Student: The target is a CdiI immunity protein domain-containing protein from Pseudidiomarina.

Target sequence: MTESTNEEQYERLWLRISRAFFKSDPMNTGCQENECFDEYERIADAATHYVLEGSSEAQAVRQALEDSFGDWVTDDNVAAVMDYLRA

Starting minibinder: GKKISKEEIREILKELFREGGLKPLDVLAEARKYFGKEDFPEVKDVIKEFYRFYKRFKKKKKKSQ

Co-folded model of the target and the binder:
């Protein structure tokens, strides 16, 4: 029962975050134009994990992006994702 | 200084993609090992060319799963 609930909570959060990354395409790779819906799945997974560990969604998104891109991440990148997460 | 051309960027990114069959985003992440922040706009322009390669790789992977 508890395991099922945690998996369902994880998947719902992951889908929401993954859609936000896809819609915003913060690194501007062209995933929307190319309909690569899975482009950000690895990063969304990391962000989901951070949220479930207690980070705010904004901190989770930033940390997940910084894990892969370090100092290439800008405030505008994070804000773009958050615009879709808050909507 | 050492200004890298788009052609040189393309060759490095092709090698990264060929080695791992990575998503364009993952190739961009690996590119940090080879390029500085000042090169990033041009690296991003070149990375968009790699979607046709990734779509082909993804199609193979889905069939094998």
């Amino acid at each position: 029962m508890t395991e099922s609930t945690n998996e369902e909570q994880y998947e719902r959060l992951w889908l929401r975050i993954s859609r936000a990354f896809f819609k915003s395409d913060p690194m501007n790779t062209g995933c929307q134009e190319n309909e690569c819906f899975d482009e950000y799945e690895r990063i969304a997974d990391a962000a989901t994990h951070y949220v479930l560990e207690g980070s705010s969604e904004a901190q989770a998104v930033r940390q997940a992006l910084e894990d892969s891109f370090g100092d290439w991440v800008t405030d505008d990148n994070v804000a773009a994702v958050m615009d879709y997460l808050r909507a | 200084g050492k200004k890298i051309s788009k052609e040189e960027i393309r060759e490095i990114l092709k090698e990264l993609f060929r080695e791992g069959g990575l998503k364009p985003l993952d190739v961009l992440a690996e590119a940090r090992k080879y390029f500085g922040k000042e090169d990033f706009p041009e690296v991003k322009d070149v990375i968009k060319e790699f979607y046709r390669f990734y779509k082909r790789f993804k199609k193979k992977k889905k069939k094998s799963q």

Every structure and binding effect we discuss is computed, not measured.

Briefly, how does mutating the binder's alanine 29 to serine change binding?

Tutor: It leaves predicted binding about as is, so the starting design remains our template, the best so far. In helix 2, serine keeps alanine's contacts with the target's Ser68 and Phe69 and adds a hydrogen bond to the Ser68 backbone. That bond may only repay the cost of shedding water.

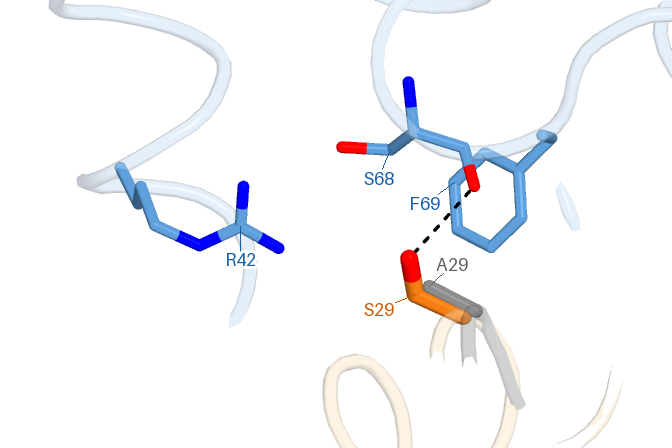
Alanine 29 (gray) to serine (orange), with the target's Arg42, Ser68 and Phe69 in blue. The close-ups each come from a single predicted structure, whose polar contacts are dashed; the text counts only contacts that most of the models share.

Student: Would lysine 37 to tyrosine tighten or loosen the grip?

Tutor: Neither, the predictions suggest, and the template stays. Both side chains rest against the target's Trp72 from helix 3, so an aromatic ring seems to add little.

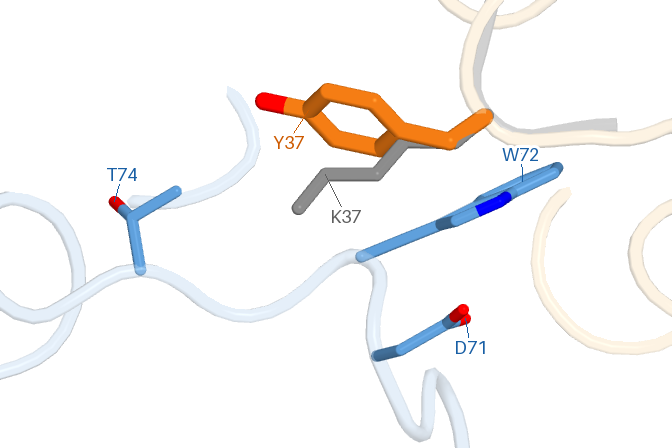
Lysine 37 to tyrosine, with the target's Asp71, Trp72 and Thr74.

Student: In deciding what to keep, should we expect worse binding from phenylalanine 40 to methionine?

Tutor: No, it is predicted to bind better and becomes the template. This helix 3 position keeps touching the target's Trp72 but lets go of Met27. The binder's Leu28 now reaches target Met27 and Thr29, and its Lys48 hydrogen-bonds to target Asn28, although its Tyr51 loses a bond to Thr29. Flexible methionine may let its neighbours settle more closely.

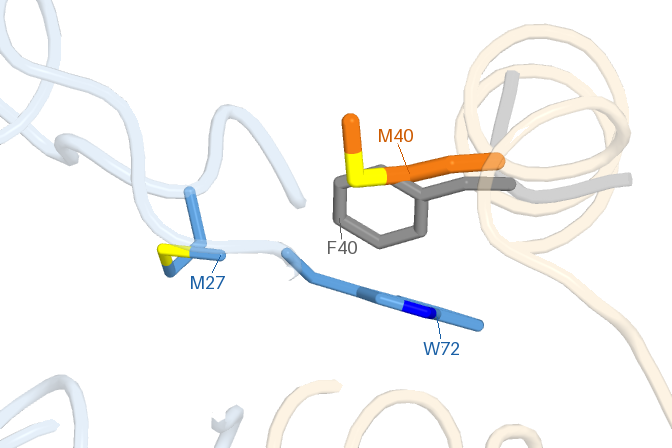
Phenylalanine 40 to methionine, with the target's Met27 and Trp72.

Student: Does the lysine 44 to glutamine mutant bind less well than the template?

Tutor: No, modelled binding improves, and we carry it forward. In helix 3, glutamine keeps lysine's hydrogen bond to the target's Met27 backbone without otherwise leaning on that residue. The binder's Leu25 gains target Thr29, while its Leu28 loses Met27 and Thr29. A shorter, neutral donor may suit this spot better.

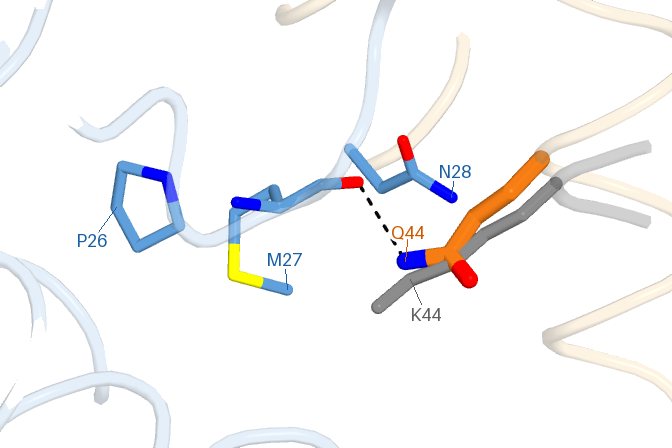
Lysine 44 to glutamine, with the target's Pro26, Met27 and Asn28.

Student: Is it a worse binder after arginine 52 to proline?

Tutor: No, it is computed to bind better, making it the new template. Arginine has no lasting target contact, and proline only grazes the target's Asn34. The binder's Leu28 regains target Met27, while its Ala29 leaves target Ser68. Proline might bend helix 3 favorably, but the contacts alone don't explain the gain.

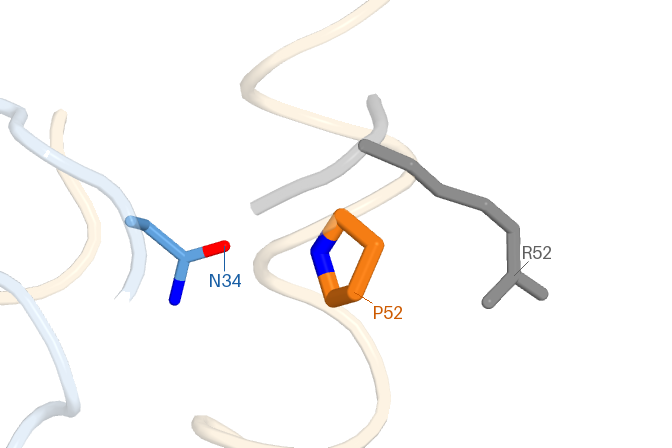
Arginine 52 to proline, with the target's Asn34.

Student: What does lysine 37 to methionine do to binding?

Tutor: It erodes predicted binding, so lysine stays. In this template, Lys37 touches the target's Asp71 as well as Trp72, and methionine keeps only Trp72. A positive charge near that aspartate may help. The tolerated tyrosine belongs to an earlier template, which has no Asp71 contact here to lose.

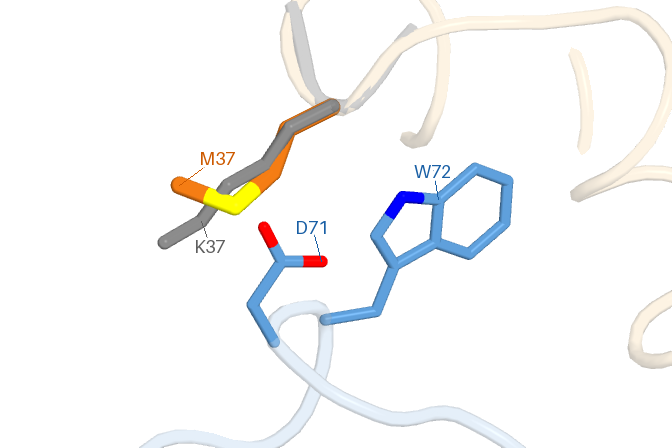
Lysine 37 to methionine, with the target's Asp71 and Trp72.

Student: Would glutamine 44 to tryptophan tighten or loosen the hold?

Tutor: Loosen it greatly, by prediction, so we keep glutamine. The hydrogen bond to the target's Met27 backbone survives, but the binder's Leu28 and Lys48 lose touch with target Met27 and Gly30, respectively. The bulky ring may displace its neighbours, though with the binder's Tyr51 gaining hydrogen bonds, the contacts don't explain so large a drop.

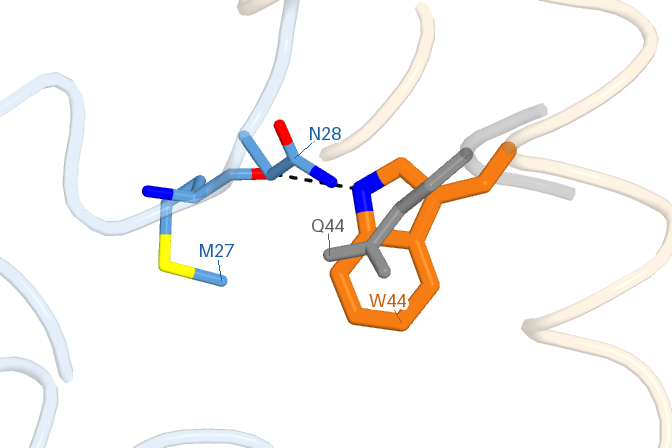
Glutamine 44 to tryptophan, with the target's Met27 and Asn28.

Student: Before we keep or drop arginine 32 to valine, should it bind worse than the template?

Tutor: Yes, it is expected to bind worse, and we drop it. From helix 2, arginine lies against the target's Phe69 and Trp72 and hydrogen-bonds to the backbone of Ser68 and Phe69. Valine still meets both rings but has no polar tip to make those bonds, which probably accounts for the loss.

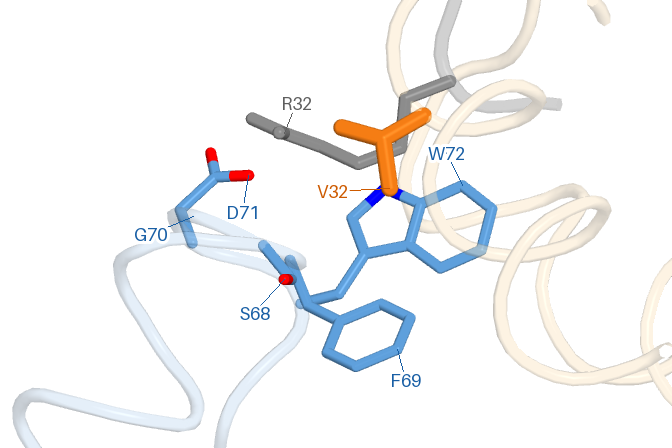
Arginine 32 to valine, with the target's Ser68, Phe69 and Trp72.

Student: Does the arginine 32 to lysine mutant bind less well?

Tutor: No, about as well in the predictions, so the template is unchanged. Lysine keeps the ring contacts and trades the backbone bonds for a salt bridge with the target's Asp71. Apparently one polar anchor can replace another.

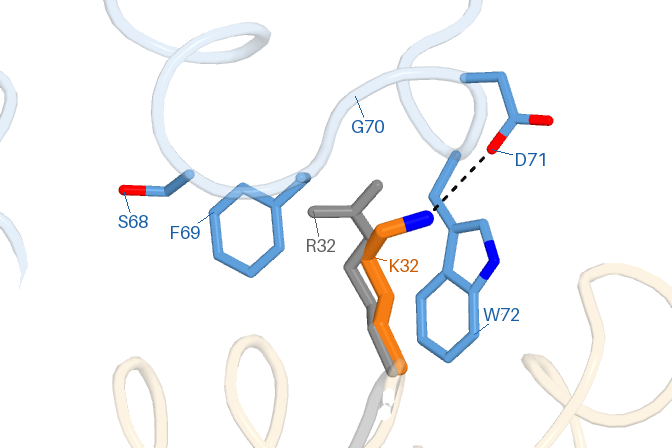
Arginine 32 to lysine, with the target's Phe69, Asp71 and Trp72.

Student: Is the binder worse after leucine 25 to arginine?

Tutor: Yes, computed binding is worse, and the mutant is set aside. Leucine, in helix 2, nestles among the target's Met27, Glu39, Tyr40, Ile43 and Phe69. Arginine loses Met27 and Tyr40 and brings positive charge near the target's Arg42, whose salt bridge with the binder's Asp26 disappears. Repulsion and poorer packing likely outweigh a new bridge from binder Lys23 to target Asp38.

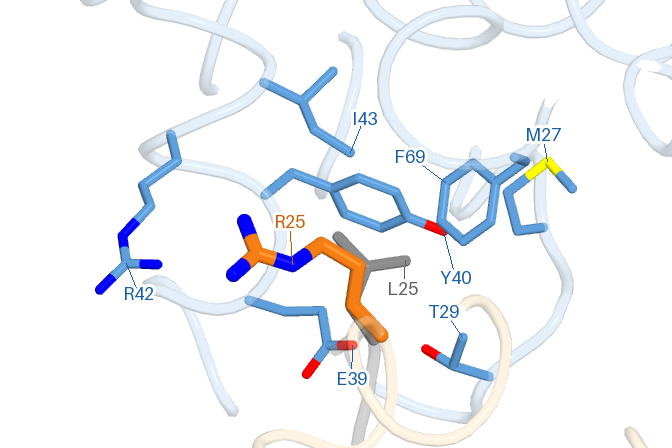
Leucine 25 to arginine, with the target's Met27, Tyr40 and Arg42.

Student: How does arginine 32 to isoleucine affect binding?

Tutor: It weakens modelled binding, so arginine stays. Like valine, isoleucine touches the target's Phe69 and Trp72 but forfeits the backbone hydrogen bonds. Extra hydrophobic bulk seems no substitute for a long side chain with a charged end.

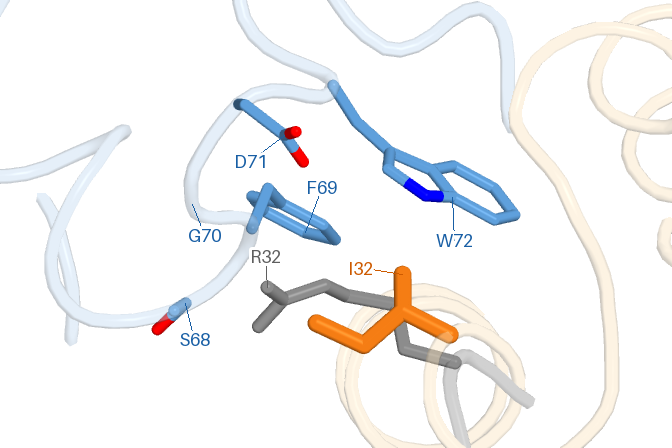
Arginine 32 to isoleucine, with the target's Ser68, Phe69 and Trp72.

Student: Would lysine 48 to valine tighten or loosen the grip?

Tutor: Loosen it, the predictions say, so we retain lysine. From helix 3, it stretches along the target's Asn28, Thr29 and Gly30, hydrogen-bonding to Asn28. Valine merely brushes Thr29 and Gly30, and the binder's Ile47 loses Thr29. Valine looks too short and nonpolar for this loop.

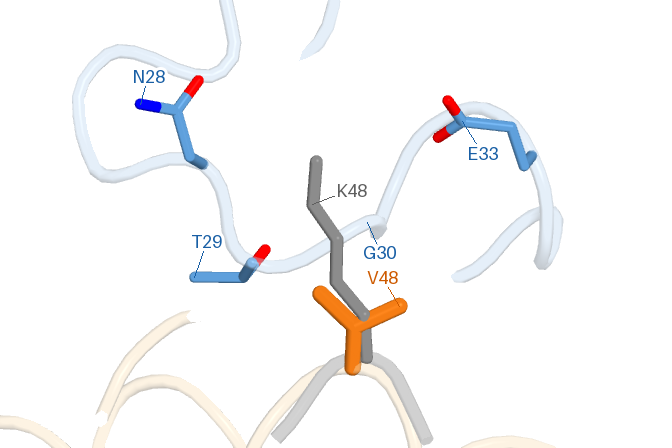
Lysine 48 to valine, with the target's Asn28, Thr29 and Gly30.

Student: As we choose what to keep, should proline 52 to glutamine bind worse?

Tutor: Yes, it is predicted to fall below the template, so proline remains. Glutamine, like the original arginine, makes no lasting target contact. Proline's faint touch on the target's Asn34 seems too small to explain its advantage, which again suggests an effect on backbone shape.

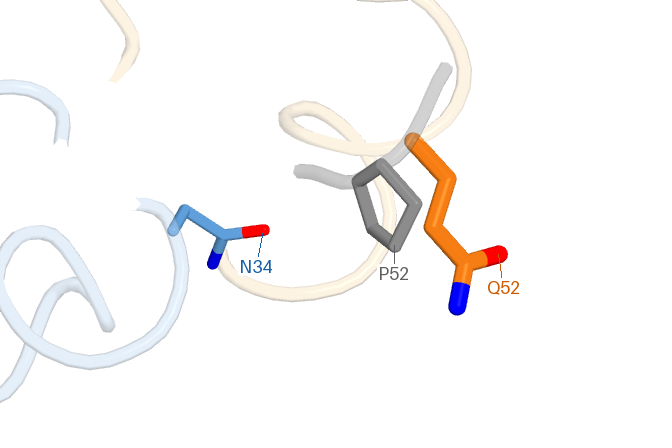
Proline 52 to glutamine, with the target's Asn34.

Student: Does the glycine 36 to proline mutant bind less well?

Tutor: No, its computed binding is about the same, and the template stands. Either residue in this binder loop only skims the target's Trp72, so stiffening it appears to matter little.

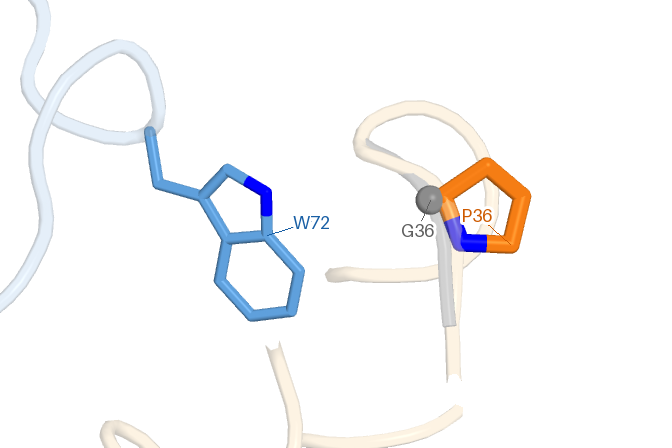
Glycine 36 to proline, with the target's Trp72.

Student: Is it a worse binder after leucine 25 to isoleucine together with lysine 63 to alanine?

Tutor: No, it is predicted to bind better, and both enter the template. Isoleucine keeps leucine's mostly hydrophobic neighbours and the hydrogen bond from its backbone to the target's Glu39. Position 63, in helix 3, has no persistent target contact either way, while the binder's Lys23 gains contact with target Asp38. These small shifts don't clearly explain the gain, and neither mutation can be credited alone.

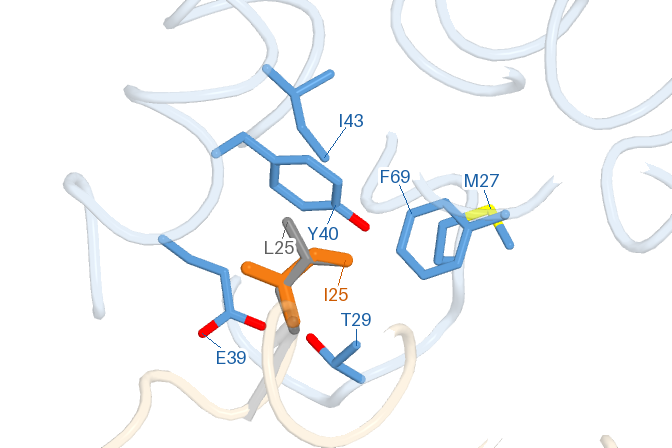
Leucine 25 to isoleucine, with the target's Met27, Glu39, Tyr40, Ile43 and Phe69.

Student: How does isoleucine 47 to valine change binding?

Tutor: It erodes predicted binding, so isoleucine stays. In helix 3, Ile47 sits against the target's Thr29, which the shorter valine scarcely reaches. The binder's Ile25 and Leu28 also lose target Met27, and its Lys48 loses a salt bridge to target Glu33. New hydrogen bonds from the binder's Tyr51 apparently don't compensate.

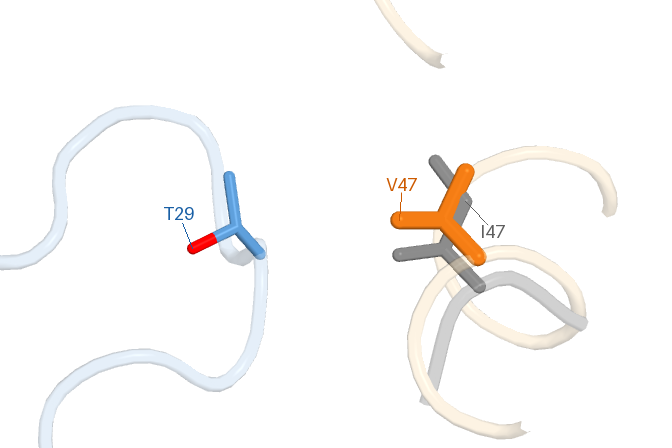
Isoleucine 47 to valine, with the target's Thr29.

Student: Which design is best overall?

Tutor: The one combining leucine 25 to isoleucine, phenylalanine 40 to methionine, lysine 44 to glutamine, arginine 52 to proline and lysine 63 to alanine. It is predicted to bind far better than the start, with a confidently modelled interface.

Final sequence: GKKISKEEIREILKELFREGGLKPIDVLAEARKYFGKEDMPEVQDVIKEFYPFYKRFKKKKKASQ

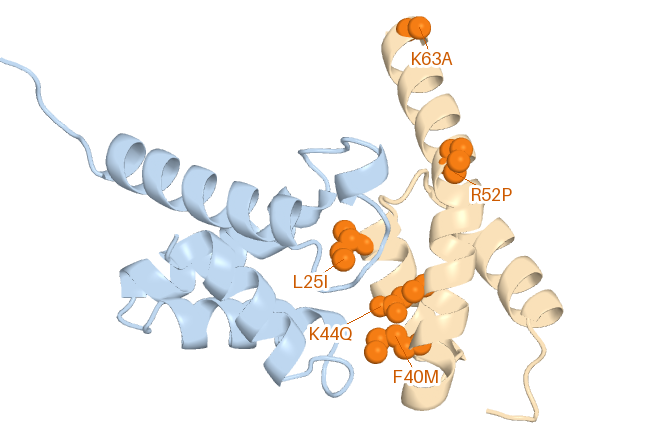
The final complex, with the target pale blue, the binder pale orange and the mutated side chains as orange spheres.

Student: What does this target want from a binder?

Tutor: In helix 2, the predictions favor hydrophobic side chains at 25 and 28 against the target's Met27 and Phe69, aspartate at 26 facing its Arg42, and arginine or lysine at 32 across its Phe69 and Trp72.

In helix 3, they favor lysine at 37 and methionine at 40 by the target's Trp72, and glutamine at 44, isoleucine at 47 and lysine at 48 along its loop from Met27 to Gly30. Proline is preferred at 52. The binder's Tyr51, never varied, makes broad contact and hydrogen-bonds to target Glu39.

They disfavor arginine at 25, tryptophan at 44, a shorter side chain at 47, and aliphatic replacements for the charged residues at 32, 37 and 48.